# A helical minibinder against an Mrr-like N-terminal domain

The target, a restriction system protein Mrr-like N-terminal domain-containing protein from Lactobacillaceae: MFDYTTATRDQKEEFLQDKILICLQATKQPMTNAQIREYLLKHVDELPANVTKLTTSKKGSVYSDFQIRVNMSITSLYKGGLVDHPKRGVTELTQLGKSINLNTGRKHMHKLIVEGWQK

The starting binder, 65 residues long: GPTPAEVAEVKRRLLEVVEQVPTSRAELREQAREYKELYEAVKGYPDQDLADELRDLIAFVEGYI

This is the structural model for those sequences.
Amino acid sequence: MFDYTTATRDQKEEFLQDKILICLQATKQPMTNAQIREYLLKHVDELPANVTKLTTSKKGSVYSDFQIRVNMSITSLYKGGLVDHPKRGVTELTQLGKSINLNTGRKHMHKLIVEGWQK
Amino acid sequence: GPTPAEVAEVKRRLLEVVEQVPTSRAELREQAREYKELYEAVKGYPDQDLADELRDLIAFVEGYI
Repeated sequence: MFDYTTATRDQKEEFLQDKILICLQATKQPMTNAQIREYLLKHVDELPANVTKLTTSKKGSVYSDFQIRVNMSITSLYKGGLVDHPKRGVTELTQLGKSINLNTGRKHMHKLIVEGWQK
Repeated sequence: GPTPAEVAEVKRRLLEVVEQVPTSRAELREQAREYKELYEAVKGYPDQDLADELRDLIAFVEGYI
């Protein structure tokens, strides 16, 4: 099972890219950033119970690391052509994002993301 | 140096910036600029935790540009 707590920043984001895609495929509707985070907290068992309380800084942090990891994972999906934003703060699948089956197409999706960041 | 009220305002603004989902290098550069502005506003405060956090965020965002 993926160990989210000990994972690197890049590993967390790669893991979340998969889970956010599944979330959007399951709900079949546009979602806000907060709705995506809420879905992940409810459905993704690999997330520790205290994930929203983990901070980048040990003291005095204003935001959770989880918030940033999710938002940058959404950015990566956008860069890969898998989601778009019908309006600010809302994310939905593109036709390409709807077509991905993570059981068989995971490597293809992550190649699209890497290529999206390069252009 | 900055007052406690100014530090509280920086914390409020940091939450707004962190919630952004940038979609381009231009938006990433703007997010980095906002973090740098917040850093400058607090870097003289005796408790360095917030300044350290902002420095880490700047480095993180710049890694995507």

The site combined a target loop carrying Val62 and Tyr63, a helical stretch from Gln67 to Lys79, and flanking residues such as Glu13, Arg37 and Trp117. The binder met it with three helices and the loop after helix 1. All structures and binding effects described here were computed, not observed experimentally. Each variant was built on, and compared with, the best design so far, called the reference.

## The rim of the site

The first variant had methionine in place of Lys11, which lay against target Val62, and asparagine in place of Val21, which rested on target Asn71, Ile74 and Thr75. With both in place, predicted binding was far weaker than for the starting design. No reliable pose emerged. A polar amide may have suited the surface around target Ile74 poorly, but either substitution could have been responsible.

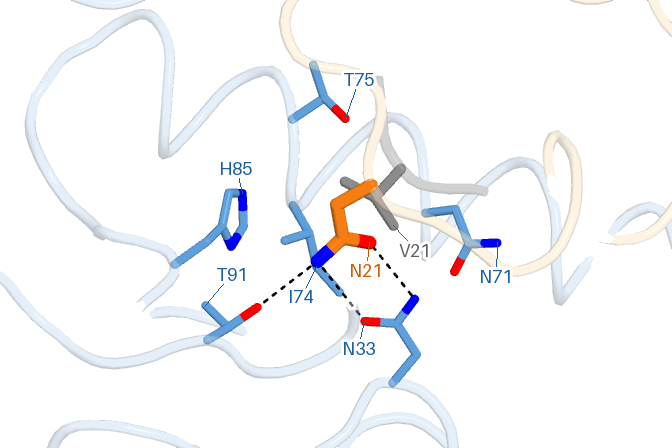
Asparagine in place of Val21 near target Asn71, Ile74 and Thr75, with the old side chain gray, the new one orange and target residues blue. Throughout, dashed lines are the polar contacts of just the one model drawn; a bond that most other predictions lack is treated as absent in the text.

Next came alanine in place of Leu15, which touched target Val62 and Tyr63, and asparagine in place of Asp52, which had no stable partner on the target. The modelled hold tightened, and this variant became the reference. Ala15 only grazed target Val62, Asn52 stayed clear, and binder Leu14 and Glu53 lost packing and a hydrogen bond, respectively, with target Tyr63. These contacts did not explain the gain, and neither substitution was tested alone.

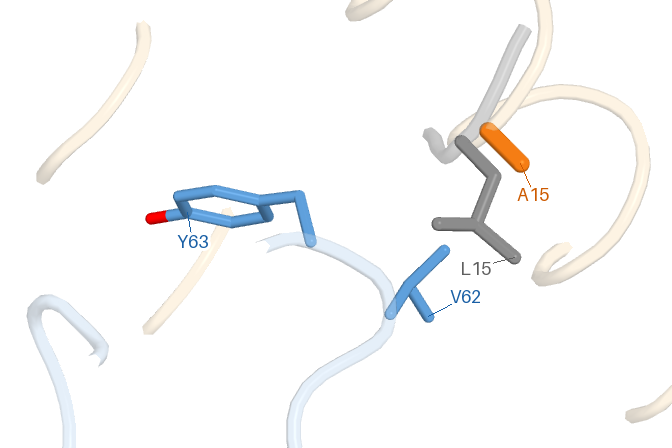
Alanine in place of Leu15, beside target Val62 and Tyr63.

Histidine in place of Lys11, still against target Val62, was paired with leucine in place of Glu53, which hydrogen-bonded to target Ser61 and leaned on Tyr63. Basically, the pair pushed predicted binding steeply downward. The binder could not be placed with confidence. Leucine could not supply the hydrogen bond, a possible cost that was inseparable from the histidine's effect.

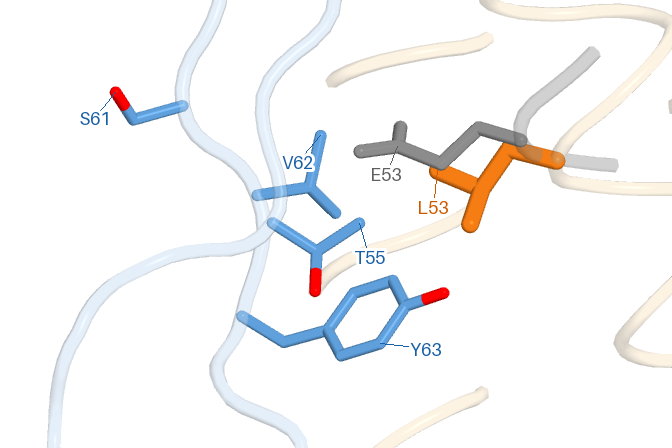
Leucine in place of Glu53, near target Ser61, Val62 and Tyr63.

## Aromatic residues on both sides

Binder Tyr64 hydrogen-bonded to target Glu13 and lay on Met72 and Trp117. With phenylalanine in place of it, binding was expected to be much weaker than for the reference. The pose became uncertain. Since only the hydroxyl was removed, its bond to target Glu13 probably helped position the ring.

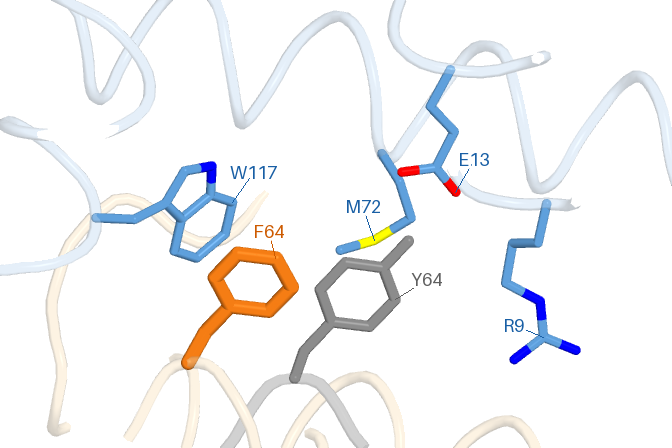
Phenylalanine in place of Tyr64, with target Glu13, Met72 and Trp117.

Binder Thr23, in the loop, sat against target Tyr78. With leucine in place of it, the computed hold loosened drastically. No convincing complex was found. Threonine just before a helix often caps it, so leucine may have disturbed the start of binder helix 2, or simply been too bulky.

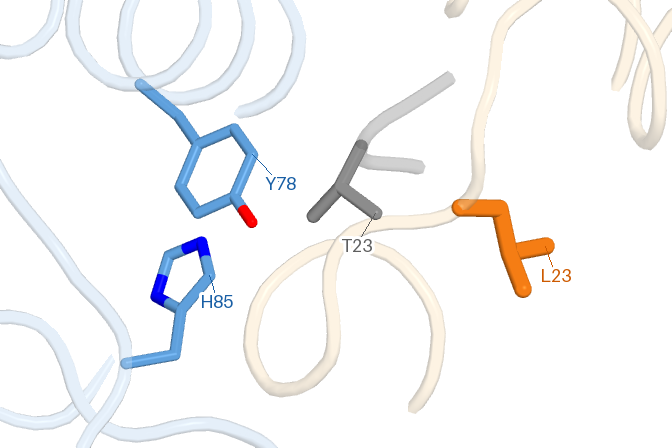
Leucine in place of Thr23, laid onto the reference pose near target Tyr78 and His85.

The next variant put tryptophan in place of Leu57, which contacted target Tyr63. This drove predicted binding far down. The model settled on no dependable arrangement, perhaps because the indole was too large for the space between target Tyr63 and Ile68.

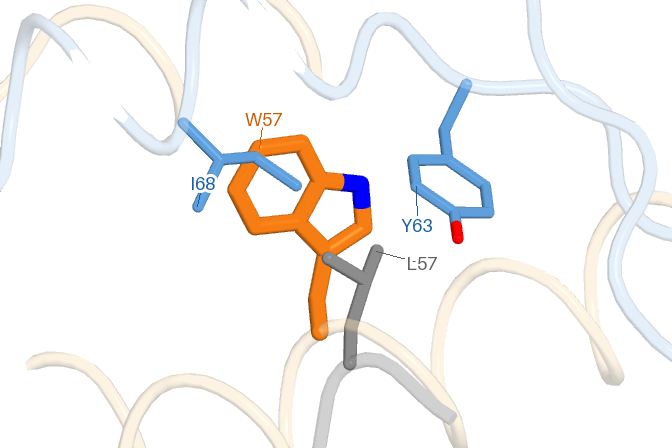
Tryptophan in place of Leu57, beside target Tyr63 and Ile68.

Binder Phe60 nestled among target Arg9, Ile68, Arg69 and Met72. With tyrosine in place of it, predicted binding was stronger, and the variant became the reference, carrying Ala15, Asn52 and Tyr60. The ring kept its neighbours and added a hydrogen bond to target Glu13. Binder Leu14 and Glu53 regained their lost contacts with target Tyr63, while Lys11, Val18 and Pro22 gave up some packing. The hydroxyl may have suited the pocket's charged edge, although the wider resettling could also have mattered.

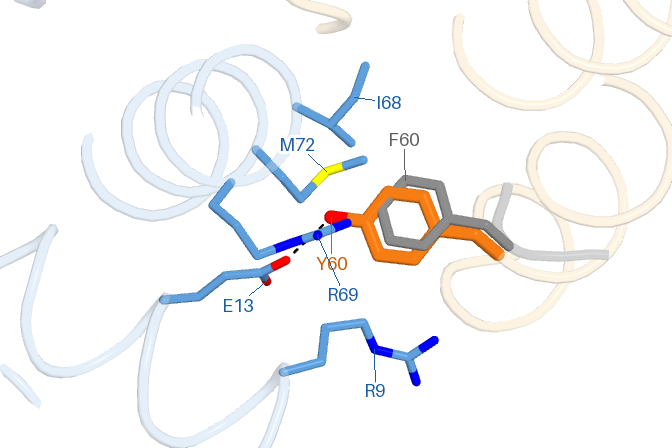
Tyrosine in place of Phe60, among target Arg9, Glu13, Ile68, Arg69 and Met72.

Leucine in place of Tyr60 then changed the occupant of that same pocket. The modelled hold was essentially unchanged, and tyrosine stayed. Leucine touched only target Arg9 and Ile68. Binder Lys11, Val18 and Pro22 recovered their earlier packing, while other helix 1 contacts lapsed. Neither the ring nor its hydrogen bond appeared essential, and the contacts alone did not explain why both tyrosine and leucine fared better than phenylalanine.

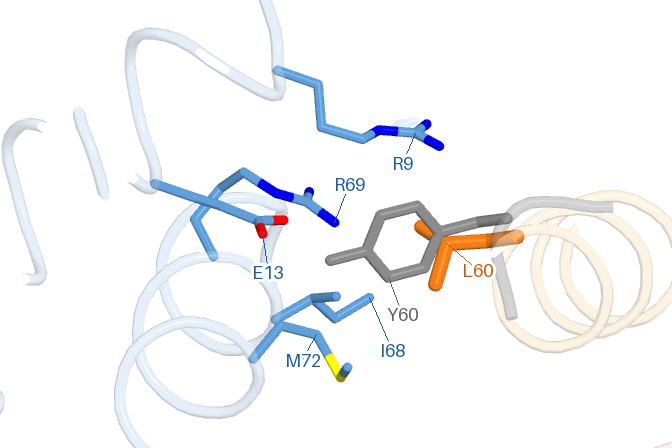
Leucine in place of Tyr60, among target Arg9, Glu13, Ile68, Arg69 and Met72.

## Helix 1 and the following loop

Binder Leu14 lay across target Val62 and Tyr63. Aspartate in place of it pushed expected binding sharply downward. No trustworthy pose remained, plausibly because burying a carboxylate against nonpolar side chains cost hydration and offered little in return.

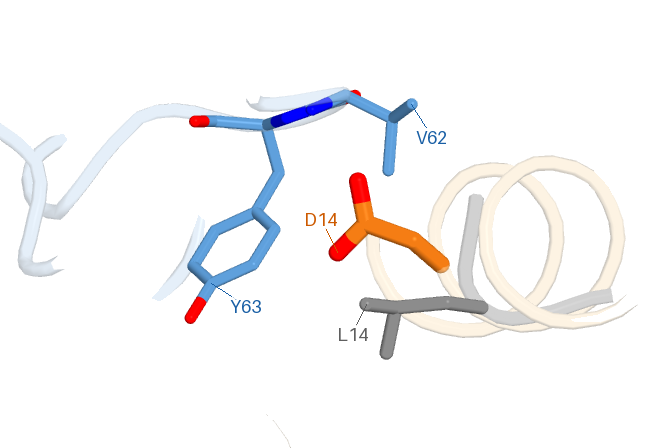
Aspartate in place of Leu14, laid onto the reference pose beside target Val62 and Tyr63.

Binder Val18 touched target Tyr63 and Ile68 and bonded through its backbone to Asn71, while binder Val21 covered target Asn71, Ile74 and Thr75. With isoleucine in place of Val18 and phenylalanine in place of Val21, computed binding was far weaker. The binder's placement was unresolved. Both substitutions added bulk, so crowding at either position was a possible cause.

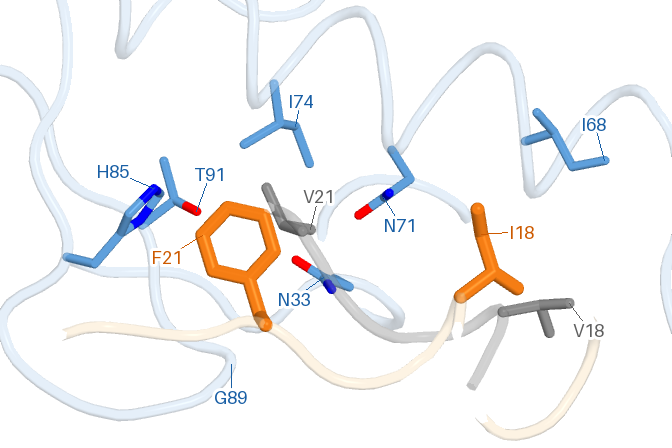
Isoleucine in place of Val18 and phenylalanine in place of Val21, near target Ile68, Asn71 and Ile74.

Binder Glu19 formed a salt bridge with target Arg37, a hydrogen bond with Gln67 and a backbone hydrogen bond with Asn33. With arginine in place of it, the predicted hold loosened greatly. Those bonds disappeared, and the arginine merely brushed target Asn33, Gln67 and Asn71. Charge reversal next to target Arg37 was the likely problem.

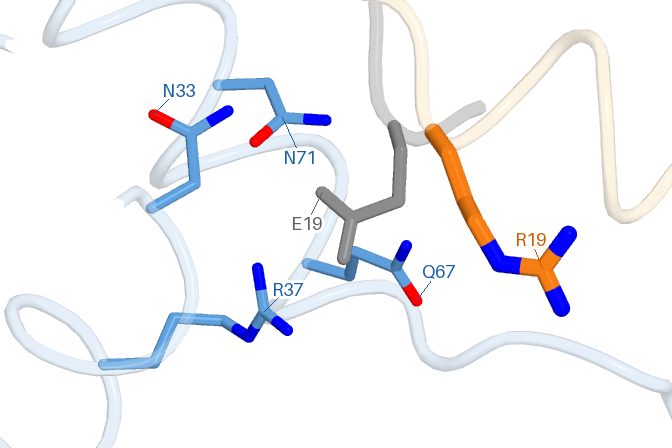
Arginine in place of Glu19, near target Asn33, Arg37, Gln67 and Asn71.

## Around target Met72 and Trp117

Binder Leu28, on helix 2, rested on target Met72 and Trp117. Phenylalanine in place of it moved predicted binding basically nowhere, and leucine was retained. The ring kept both contacts and reached target Thr75. Binder Thr23 gained a backbone hydrogen bond with target Lys79, but binder Arg25 lost its bond to the backbone of target Trp117. Gains and losses may have cancelled.

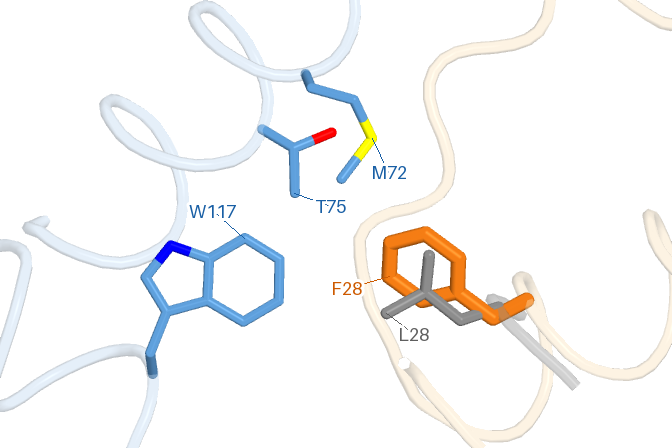
Phenylalanine in place of Leu28, with target Met72, Thr75 and Trp117.

Proline in place of Val21, the residue over target Ile74 and Thr75, was combined with phenylalanine in place of Tyr64, a hydrogen-bond partner of target Glu13. With both present, modelled binding was much weaker than for the reference. No clear pose was obtained. Phe64 alone had done similar damage on an earlier reference, so this said little about proline.

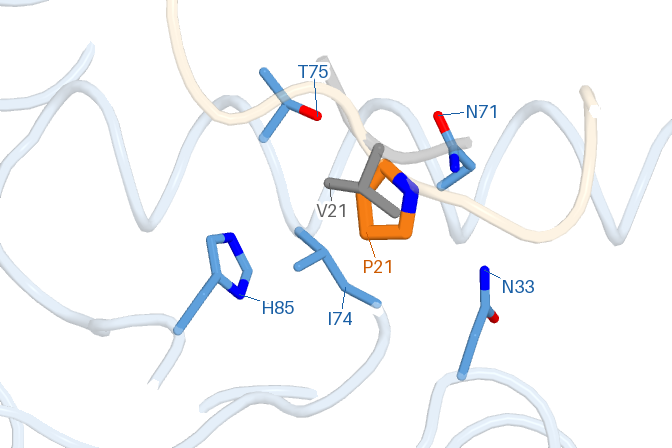
Proline in place of Val21, near target Asn71, Ile74 and Thr75.

With glycine in place of Leu28, the side chain facing target Met72 and Trp117, the expected hold slackened severely. The complex was poorly defined. Glycine offered nothing to cover that hydrophobic patch and may also have destabilized binder helix 2.

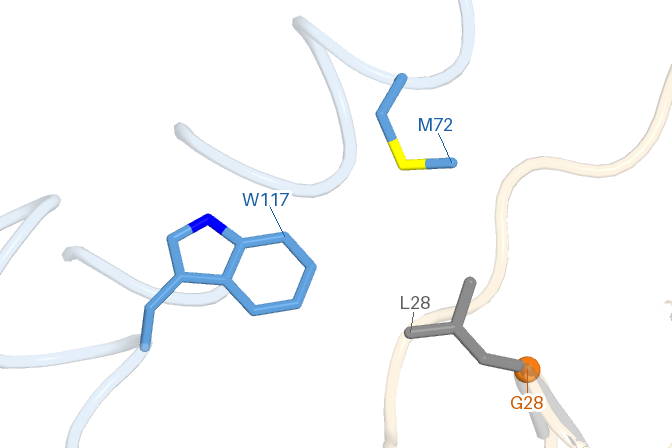
Glycine in place of Leu28, laid onto the reference pose beside target Met72 and Trp117.

Another variant had aspartate in place of Thr23, next to target Tyr78, and alanine in place of Leu28, over target Met72 and Trp117. Together they sent predicted binding far lower. Again the pose was unreliable. Alanine probably left the patch uncovered, as glycine would have, but the aspartate's share was unknown.

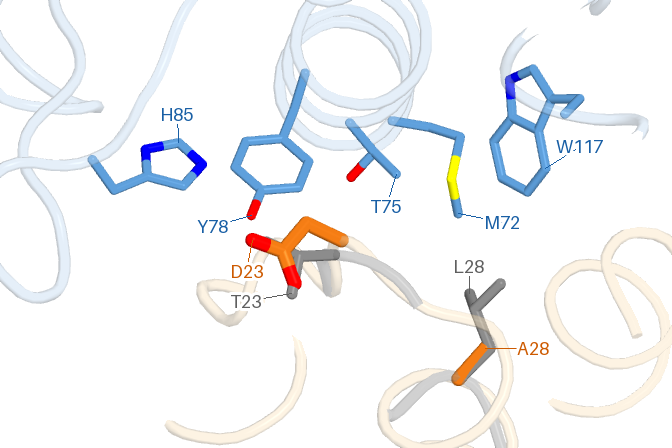
Aspartate in place of Thr23 and alanine in place of Leu28, laid onto the reference pose near target Met72, Tyr78 and Trp117.

With isoleucine in place of Leu28, facing the same target methionine and tryptophan, computed binding was weaker than for the reference. Isoleucine kept target Trp117 but lost Met72, and extra packing by binder Val18 and Pro22 did not compensate. Branching nearer the backbone apparently denied it the reach of leucine or phenylalanine.

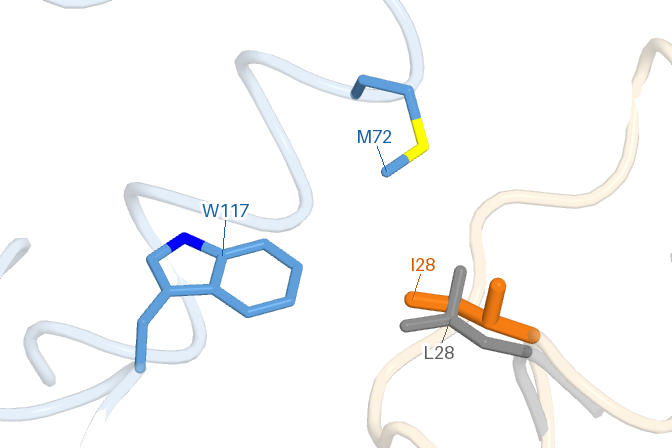
Isoleucine in place of Leu28, beside target Met72 and Trp117.

## Helices 1 and 3 around target Ile68

Alanine in place of Glu19, the partner of target Arg37 and Gln67, came with phenylalanine in place of Leu57, which now touched target Tyr63 and Ile68. The predicted hold loosened dramatically. No credible pose resulted. A lost salt bridge or an oversized ring would each have fitted the earlier single substitutions.

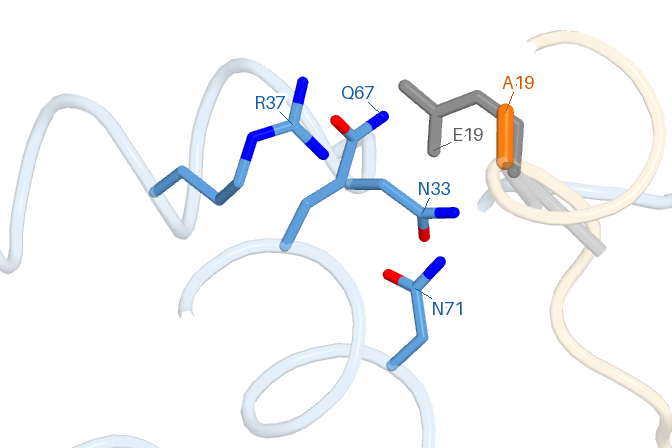
Alanine in place of Glu19, near target Asn33, Arg37 and Gln67.

Arginine in place of Val18, which lay on target Tyr63 and Ile68, accompanied leucine in place of Tyr60, in the pocket by target Arg9 and Met72. The combination pushed modelled binding a long way down. Arg18 left valine's hydrophobic partners and hydrogen-bonded to target Gln67, Leu60 kept only target Ile68, and binder Leu14 and Ala15 came away from the target loop. Because Leu60 alone had been neutral, the arginine was the likelier cause, perhaps by displacing helix 1.

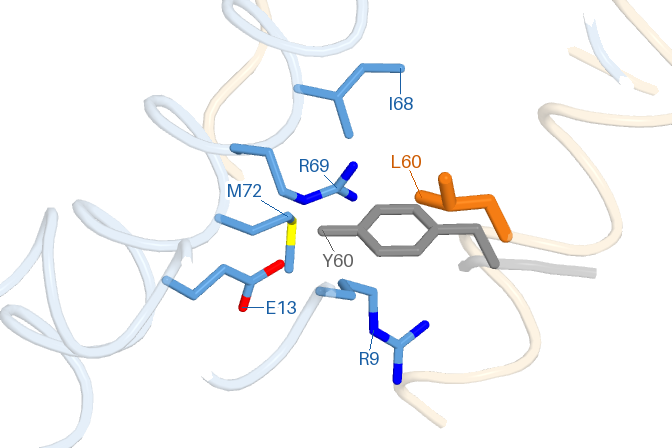
Leucine in place of Tyr60, with target Arg9, Ile68, Arg69 and Met72.

Glutamine in place of Leu57, against target Tyr63 and Ile68, was joined by arginine in place of Tyr64, which spanned target Glu13, Met72 and Trp117. With these in place, predicted binding was far weaker. Arg64 formed a salt bridge with target Glu13 but lost Met72, while Gln57 lost target Tyr63. The new charge pair seemingly could not offset the lost packing, though neither substitution was isolated.

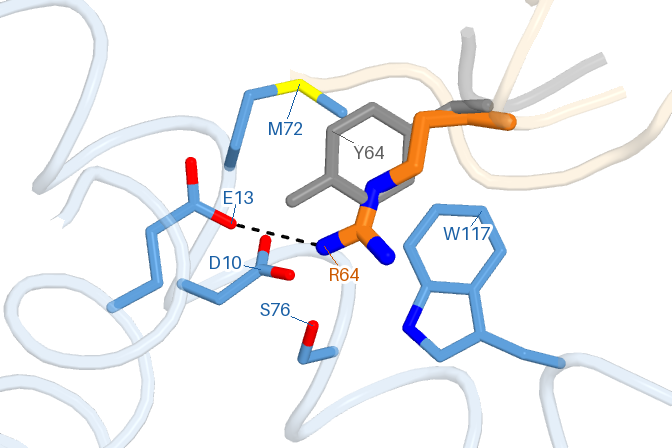
Arginine in place of Tyr64, near target Glu13, Met72 and Trp117.

## What the target wants

The best design carried Ala15, Asn52 and Tyr60. It had a confidently modelled interface and far stronger predicted binding than the starting design.

Its sequence: GPTPAEVAEVKRRLAEVVEQVPTSRAELREQAREYKELYEAVKGYPDQDLANELRDLIAYVEGYI

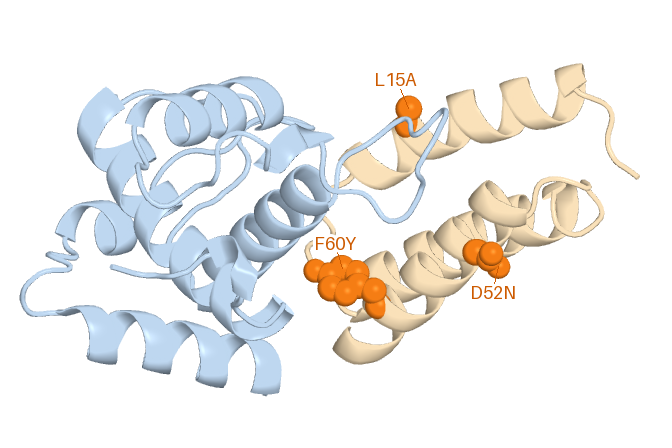
The final complex, with the target pale blue, the binder pale orange and the side chains that differ from the start as orange spheres.

The predictions favored compact hydrophobic side chains over target Val62, Tyr63 and Ile68, supplied by binder Leu14, Val18 and Leu57. Binder position 28 needed the reach of leucine or phenylalanine to cover target Met72 and Trp117. Position 60 accepted tyrosine or leucine, whereas position 64 preferred tyrosine, probably for combining packing with a hydrogen bond to target Glu13. Binder Glu19 suited target Arg37, and Thr23 was best left beside target Tyr78. Evidence for binder Ala15 and Asn52, and for keeping Lys11, Val21 and Glu53, came only from paired substitutions.

On the binder, the predictions argued against aspartate at 14, arginine at 19 and probably at 18, leucine at 23, tiny or beta-branched residues at 28, large rings at 57, and removing the hydroxyl at 64.